Binding an antibody Fv to an Hfx-Cass5 protein

The target was the integron cassette protein Hfx-Cass5 domain-containing protein from Saccharospirillum sp. MSK14-1.

Target sequence: MIVEEISKIEILENGEMYLVLSSGGKEEYHNIYREAAEVYWDRERKAFKAPTPRKWSHVDWYKHIVSVAASGLRLSLQVSDNTIWVNVPEPTKSEILGLIK

Starting Fv, with heavy (H:) and light (L:) chains each numbered sequentially: VH: EVQLVESGAEVKKPGASVKVSCKASGYIFLPYYMHWVRQAPGQRLEWMGWIDIEDDETKYSQKFQDRVTITRDTSASTAYMELSSLRSEDTAIYYCARSPRKRDEEDGEIYPGPLDYWGQGTLVTVSS VL: QSALTQPASVSGSPGQSITISCTGTSSDIGDGNYVSWFQQHPGKAPKLMLYDDDYRPSGVSSRFSGSKSGNTASLTISGLQAEDEADYYCSSITSSQKVVFGGGTKLTVL

In silico complex, binder last:
């Protein structure tokens, strides 16, 4: 399993969520779309991307991305003390951090 | 690891109904379709229908649309297939199979992806 | 109803290559509809071998390959082995977002 640090978690005005990788990622991360329901790799943002939530929360989408990156790409996505949080409500941030311990 | 575990074998009389369950584990249930596919002894695979777990939308094969109902219970991570007015030719193994919700890159349409994981199958026998 | 057309059987000797065809219409194969292939051994559930016409899931041997041209998809198995003896089904997602299977092909390895 390859460790990938998340440098930024950003929620855009339209509700899409991006998990940006410190490393800038690799070309092969594009293949996540084959393994993941509605998760894509954005080459320009160097991030895994989830759609605007419908019935799921942003926390649910975070769990989904982490799970599929592990099973589909063999990546361990990790939030760190260096992770920047952009437009992420405090309850959402707290819940995500609670998943990490 | 992804697992789909179906309910046990059933013996039914003509005219009855059967309801088969499919319990999912090892993945997040909502962003997937669940399909039902049957196979009569020595015969080919027949698609019966799917349910979009997130929005409860269904599509059915024209052959089965009058007799099949596919449902789900998101709190139990379980999908169901009910087939009514059973006949002897409904004797078959009934499989559940999941597929991811996919989005077409060009037009943004949502559609089912490949049937990537299957249940073990449930034998339903219809005899007098 | 609509089903994709497959040969009923094919055979080959160990080490040979064989190809199984799957023919449909423009509404189920030819208009960018994705084809999957399944292997089924007796008494077992089908196993996904290929999807998106030619993509192999993790754990599927590179001896299995796929292609599509017009309204016909093909599964090719190279270096045939005894364990390849099984039933093979193609499937596609139709323009109406329903699933259609082929009639199945019995592969015999002699």
């Amino acid at each position: 399993m390859i460790v990938e640090e998340i440098s930024k978690i950003e929620i855009l005005e339209n509700g899409e969520m991006y998990l940006v990788l410190s490393s800038g990622g690799k070309e092969e991360y594009h293949n996540i779309y084959r393994e993941a329901a509605e998760v894509y790799w954005d080459r320009e943002r160097k991030a895994f991307k989830a759609p605007t939530p419908r019935k799921w929360s942003h926390v649910d989408w975070y769990k989904h991305i982490v799970s599929v990156a592990a099973s589909g790409l063999r990546l361990s996505l990790q939030v760190s003390d260096n992770t920047i949080w952009v437009n992420v409500p405090e309850p959402t941030k707290s819940e995500i951090l609670g998943l990490i311990k | 690891e992804v697992q789909l575990v179906e309910s046990g074998a059933e013996v039914k009389k003509p005219g009855a109904s059967v309801k088969v369950s499919c319990k999912a584990s090892g993945y997040i249930f909502l962003p997937y379709y669940m399909h039902w596919v049957r196979q009569a002894p020595g015969q080919r695979l027949e698609w019966m229908g799917w349910i979009d777990i997130e929005d409860d939308e269904t599509k059915y094969s024209q052959k089965f649309q009058d007799r099949v109902t596919i449902t789900r219970d998101t709190s139990a991570s379980t999908a169901y297939m009910e087939l009514s007015s059973l006949r002897s030719e409904d004797t078959a193994i009934y499989y559940c199979a999941r597929s991811p919700r996919k989005r077409d890159e060009e037009d943004g349409e949502i559609y089912p992806g490949p049937l990537d994981y299957w249940g073990q199958g449930t034998l339903v026998t219809v005899s007098s | 109803q609509s089903a994709l057309t497959q040969p009923a059987s094919v055979s080959g000797s160990p080490g040979q290559s064989i190809t199984i065809s799957c023919t449909g219409t423009s509404s189920d194969i030819g208009d960018g509809n994705y084809v999957s292939w399944f292997q089924q051994h007796p008494g077992k559930a089908p196993k996904l071998m290929l999807y998106d016409d030619d993509y192999r899931p993790s754990g599927v041997s590179s001896r299995f390959s796929g292609s599509k041209s017009g309204n016909t998809a093909s599964l090719t198995i190279s270096g045939l082995q005894a364990e390849d003896e099984a039933d093979y089904y193609c499937s596609s997602i139709t323009s109406s977002q329903k699933v259609v299977f082929g009639g199945g092909t019995k592969l015999t390895v002699l």

Every structure and every effect on binding described here came from computation rather than experiment.

The first variant, L:Tyr55Arg, altered CDR-L2 of the starting design, which could not be placed reliably on the target, so the tyrosine had no assignable contacts. For this binder, the mutation was predicted to hinder binding. The variant's placement was also uncertain, leaving no structural explanation. The starting design remained the parent, the best design so far and the basis for comparison.

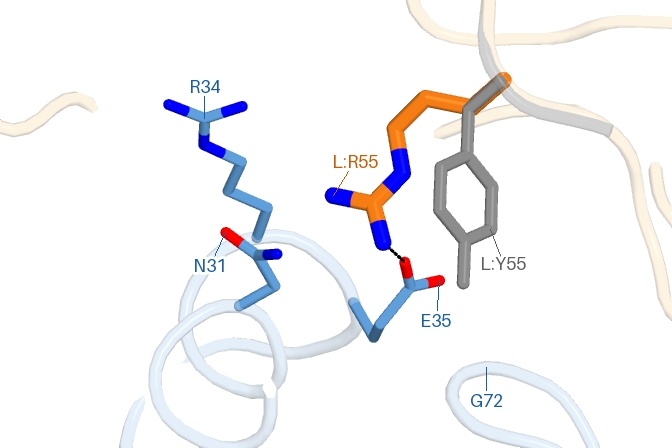
L:Tyr55Arg near target Asn31, Arg34 and Glu35, with the parent laid onto the variant's pose, the old side chain gray, the new one orange and target residues blue. In every panel, a dashed line is a polar contact in that particular model; the text follows the consensus of the predictions, so the two can differ.

L:Tyr51His changed a framework residue whose contacts were likewise undefined. The prediction: a better binder. The Fv now adopted a credible pose, with the histidine against target Arg34. The smaller ring may have fitted where tyrosine could not. This variant became the parent.

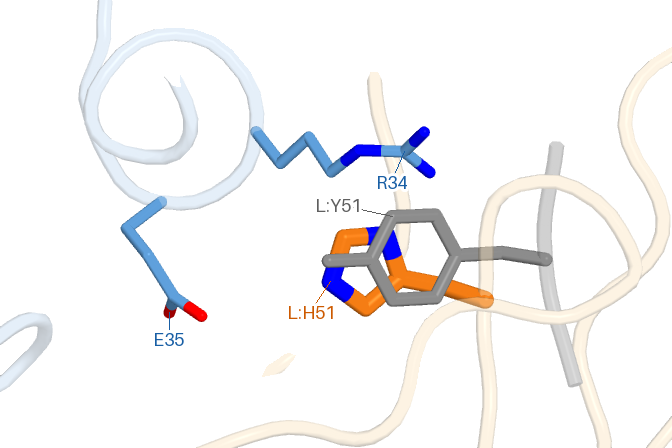
L:Tyr51His with target Arg34 and Glu35.

H:Tyr32Trp enlarged a CDR-H1 ring that rested against target Ala37 and His64. Modelled engagement of the target waned sharply. No reliable pose remained, which suggested that the indole was too bulky for the space tyrosine had filled.

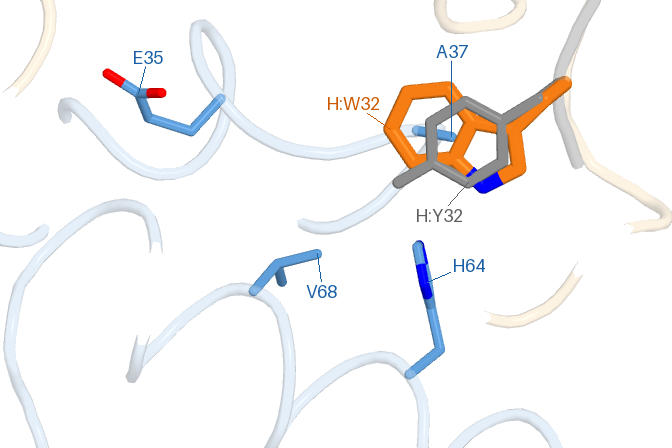
H:Tyr32Trp laid onto the parent's pose, with target Glu35, Ala37, His64 and Val68.

L:Pro57His replaced a CDR-L2 proline that only grazed target Glu35. Introducing it was predicted to raise binding. The histidine lay against Glu35 and hydrogen-bonded to it, and L:His51 began to do the same. In CDR-H2, H:Glu54 gained packing with target Arg54. Two histidines able to donate hydrogen bonds to the carboxylate probably outweighed the bonds lost from L:Tyr55 to Glu35 and from L:Ser58 to target Arg74. The mutation was carried forward.

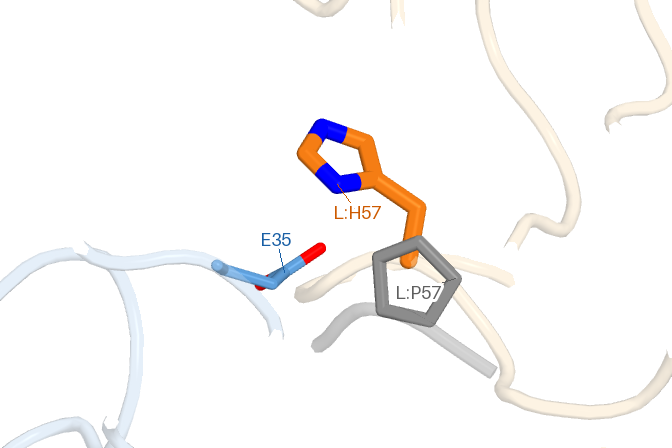
L:Pro57His with target Glu35.

L:Ser58Thr added a methyl group to the neighbouring serine, which hydrogen-bonded through its backbone to target Glu35 and also bonded to the backbone of target Ser71. With it applied, predicted binding was roughly maintained. Threonine kept both bonds and added another to Glu35, while H:Leu30 lost contact with target Lys55. Gain and loss may have cancelled, and serine stayed.

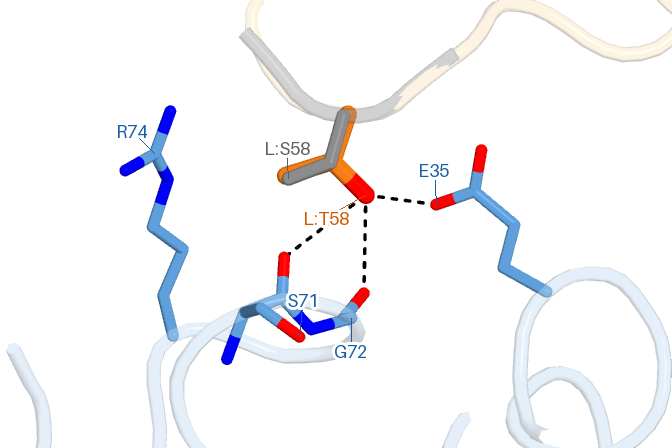
L:Ser58Thr with target Glu35, Ser71, Gly72 and Arg74.

H:Pro31Gly removed a CDR-H1 ring that sat against target Ala37 and Trp56. For this binder, the change hindered computed binding. Glycine merely brushed Trp56, and its neighbours H:Leu30 and H:Tyr32 lost their packing on target Lys55 and Ala37, respectively. New contacts elsewhere, including H:Ile28 with target Lys63, apparently could not offset the missing nonpolar surface and a more flexible loop.

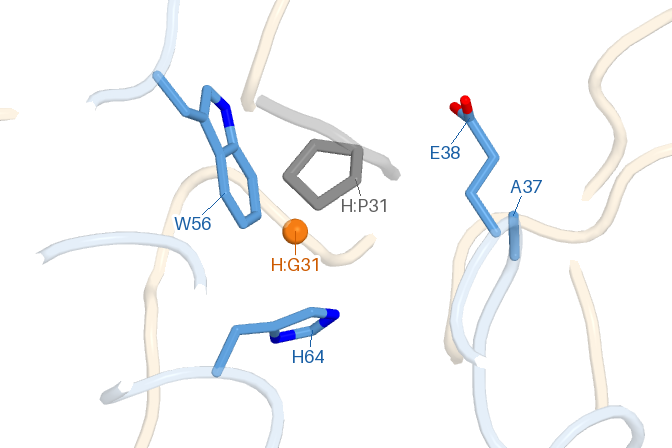
H:Pro31Gly with target Ala37, Glu38, Trp56 and His64.

L:Tyr55Asp replaced a ring that, in the current parent, lay across target Asn31, Arg34 and Glu35. The prediction: a far worse binder. The Fv no longer had a dependable pose. Aspartate probably both sacrificed the broad aromatic contact and brought a negative charge close to Glu35.

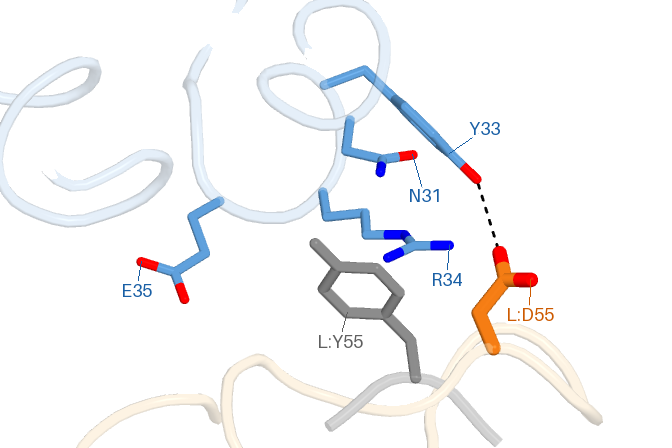
L:Tyr55Asp with target Asn31, Tyr33, Arg34 and Glu35.

H:Pro31Phe put an aromatic ring in place of the proline touching target Ala37 and Trp56. Engagement by this variant waned in the model. Phenylalanine reached target Trp56, Trp61 and His64, but missed Ala37. Meanwhile H:Ile28, H:Leu30 and H:Tyr32 lost packing on target Trp56, Lys55 and Ala37, respectively. The large ring seemed to fit only by displacing the rest of its loop.

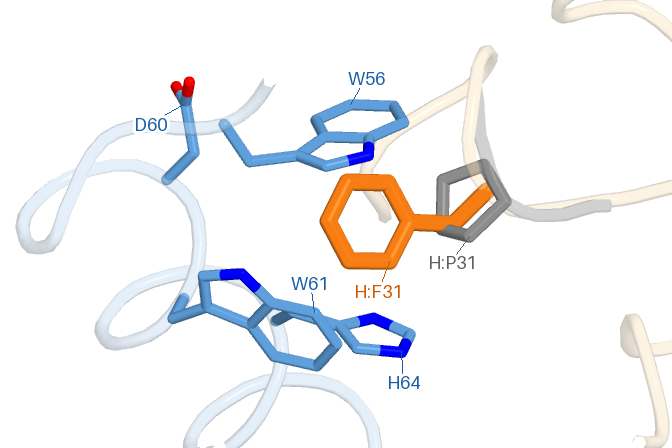
H:Pro31Phe with target Trp56, Asp60, Trp61 and His64, the parent laid onto the variant's pose.

H:Tyr32Arg exchanged the ring on target Ala37 and His64 for a flexible, positively charged chain. Introducing it was expected to lower binding greatly. Arginine found no lasting partner, and the Fv took a different pose, suggesting that tyrosine had helped to set its orientation.

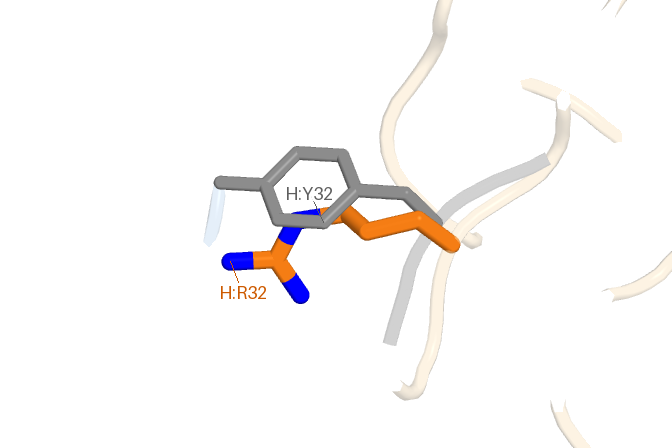
H:Tyr32Arg, with the parent laid onto the variant's pose and no target residue near enough to draw.

H:Pro100Trp altered a CDR-H3 proline that also rested on target Ala37. With it applied, predicted binding was severely reduced. The complex could not be modelled with confidence. There was probably too little room for an indole, and losing proline's backbone constraint may also have reshaped the loop.

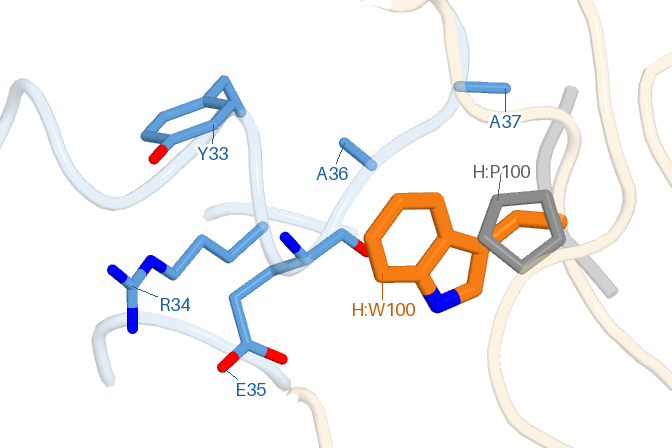
H:Pro100Trp with target Tyr33, Arg34, Glu35, Ala36 and Ala37.

H:Pro31Leu substituted a branched aliphatic chain for the proline against target Ala37 and Trp56. For this binder, the mutation was predicted to help binding greatly. Leucine kept both contacts and extended to target Glu38, Trp61 and His64, while H:Ile28 also reached Trp61. Some interactions disappeared: H:Tyr32 packing on His64, L:His51 packing on target Glu35, and a backbone hydrogen bond from H:Glu54 to target Lys55. Leucine plausibly filled the tryptophan-lined patch better than glycine or proline, without the awkward bulk of phenylalanine. This variant became the parent.

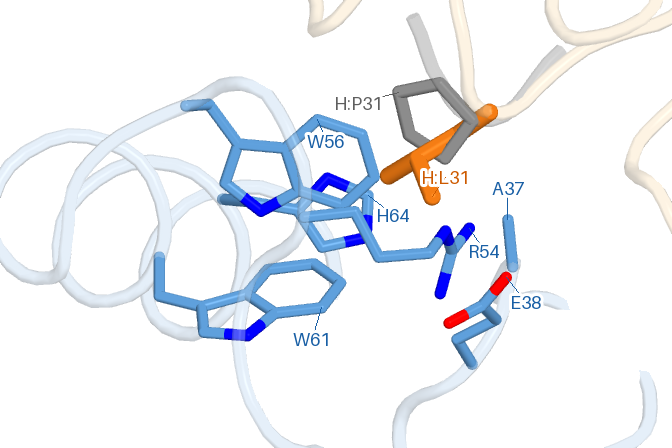
H:Pro31Leu with target Ala37, Glu38, Trp56, Trp61 and His64.

H:Leu31Trp enlarged the residue now touching target Ala37, Glu38, Trp56, Trp61 and His64. The computed result: a much worse binder. No convincing pose survived. As with phenylalanine, a rigid aromatic group probably exceeded what the site could comfortably hold.

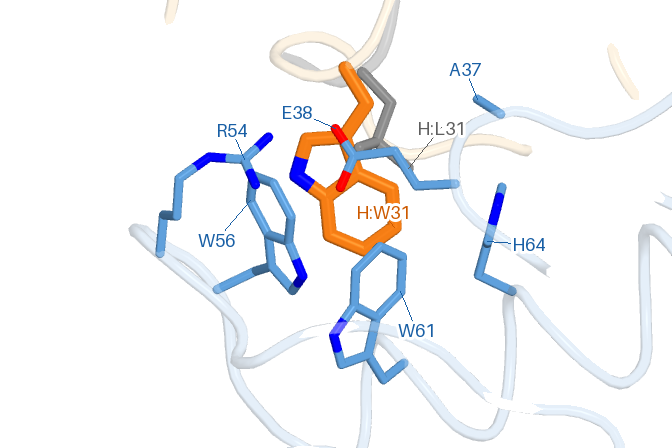
H:Leu31Trp laid onto the parent's pose, with target Ala37, Glu38, Trp56, Trp61 and His64.

H:Tyr32Gln placed a neutral amide where tyrosine now packed only against target Ala37. Predicted engagement waned steeply. Glutamine scarcely reached Ala37, and packing was lost between H:Ile28 and target Trp61, H:Leu31 and target Glu38, and H:Glu54 and target Arg54. The tyrosine therefore seemed to support the surrounding interface beyond its own modest contact.

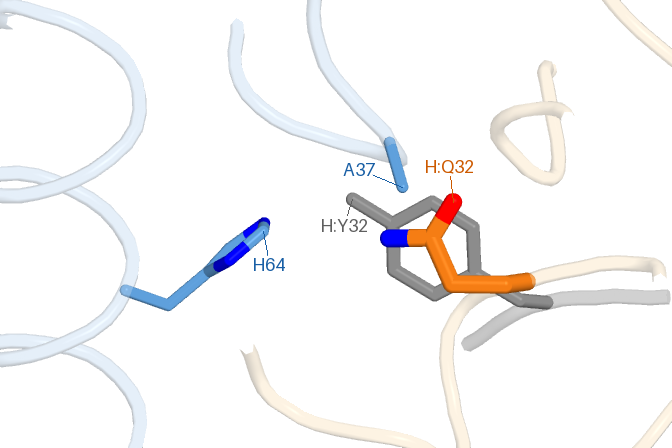
H:Tyr32Gln with target Ala37 and His64.

H:Pro100Leu swapped the proline on target Ala37 for a larger aliphatic residue. Introducing it was predicted to lower binding substantially. Leucine touched target Glu35, Ala36 and Ala37, but H:Ile28, H:Leu31 and H:Glu54 lost the same packing as in the preceding variant, and H:Arg103 approached the like charge of target Arg54. A wider local contact apparently came at the expense of the overall fit.

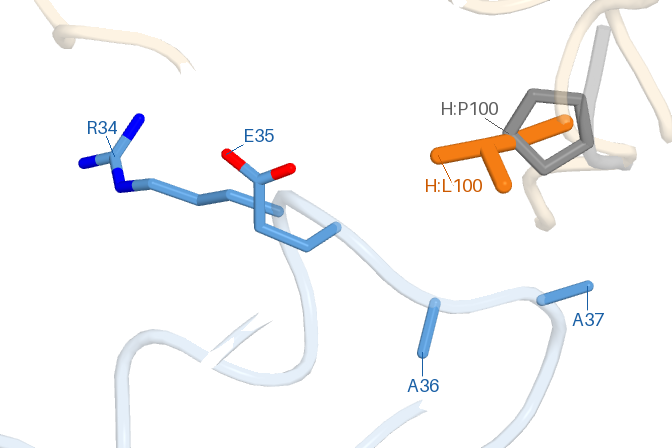
H:Pro100Leu with target Arg34, Glu35, Ala36 and Ala37.

H:Tyr32Val replaced the ring against target Ala37 with a short nonpolar branch. With it applied, modelled binding was greatly reduced. Valine made no persistent contact, and H:Ile28 and H:Leu31 again parted from target Trp61 and Glu38, although CDR-H3 gained contacts with target Tyr40. Hydrophobicity alone seemed insufficient without tyrosine's length and flat shape.

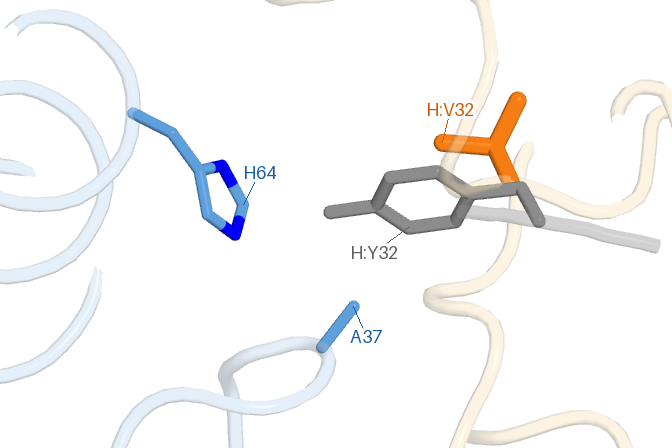
H:Tyr32Val with target Ala37 and His64.

L:Asp52Gly removed a CDR-L2 carboxylate that formed a salt bridge with target Arg34. For this binder, the mutation was predicted to be about neutral. Glycine had no stable contact with the target, so the bridge may have contributed little, as often happens when charged groups must shed water to pair. The parent was retained.

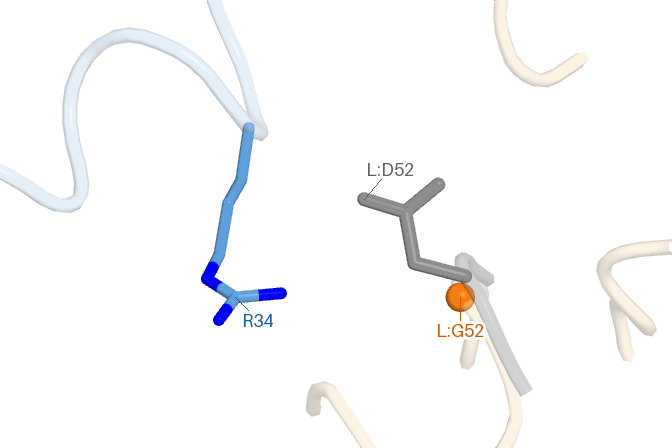
L:Asp52Gly with target Arg34.

The best design overall carried L:Tyr51His + L:Pro57His + H:Pro31Leu. It had a confidently modelled interface and was predicted to bind far better than the starting Fv.

Final sequence: VH: EVQLVESGAEVKKPGASVKVSCKASGYIFLLYYMHWVRQAPGQRLEWMGWIDIEDDETKYSQKFQDRVTITRDTSASTAYMELSSLRSEDTAIYYCARSPRKRDEEDGEIYPGPLDYWGQGTLVTVSS VL: QSALTQPASVSGSPGQSITISCTGTSSDIGDGNYVSWFQQHPGKAPKLMLHDDDYRHSGVSSRFSGSKSGNTASLTISGLQAEDEADYYCSSITSSQKVVFGGGTKLTVL

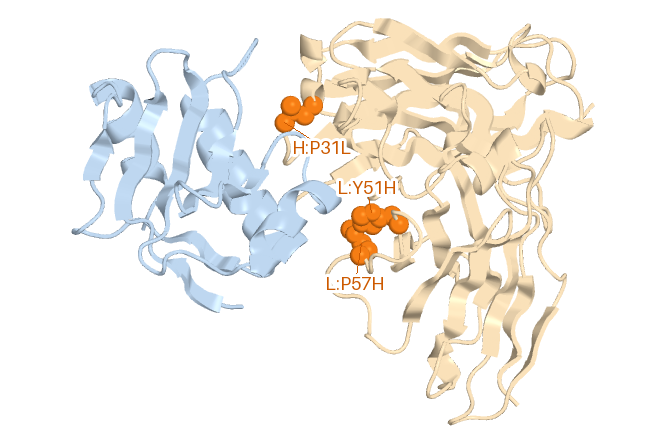
The whole final complex, with the target pale blue, the binder pale orange and side chains that differ from the start as orange spheres.

Taken together, the predictions favored a binder that engaged two regions of this target. At the patch formed by target Ala37, Trp56, Trp61 and His64, they favored nonpolar side chains of closely matched size. Leucine suited H:31, alongside H:Ile28 and H:Leu30, whereas glycine and aromatic rings fared poorly. H:Tyr32 and H:Pro100, both against Ala37, were strongly preferred over every replacement tried.

At the target helix bearing Arg34 and Glu35, the predictions favored hydrogen-bonding histidines at L:51 and L:57, and tyrosine over either charge at L:55. Threonine at L:58 and loss of the L:Asp52 salt bridge were tolerated. The changes to avoid were stripping away the packing side chains at H:31, H:32 and L:55, and adding bulk at H:31, H:32 or H:100 that disturbed neighbouring contacts or the pose as a whole.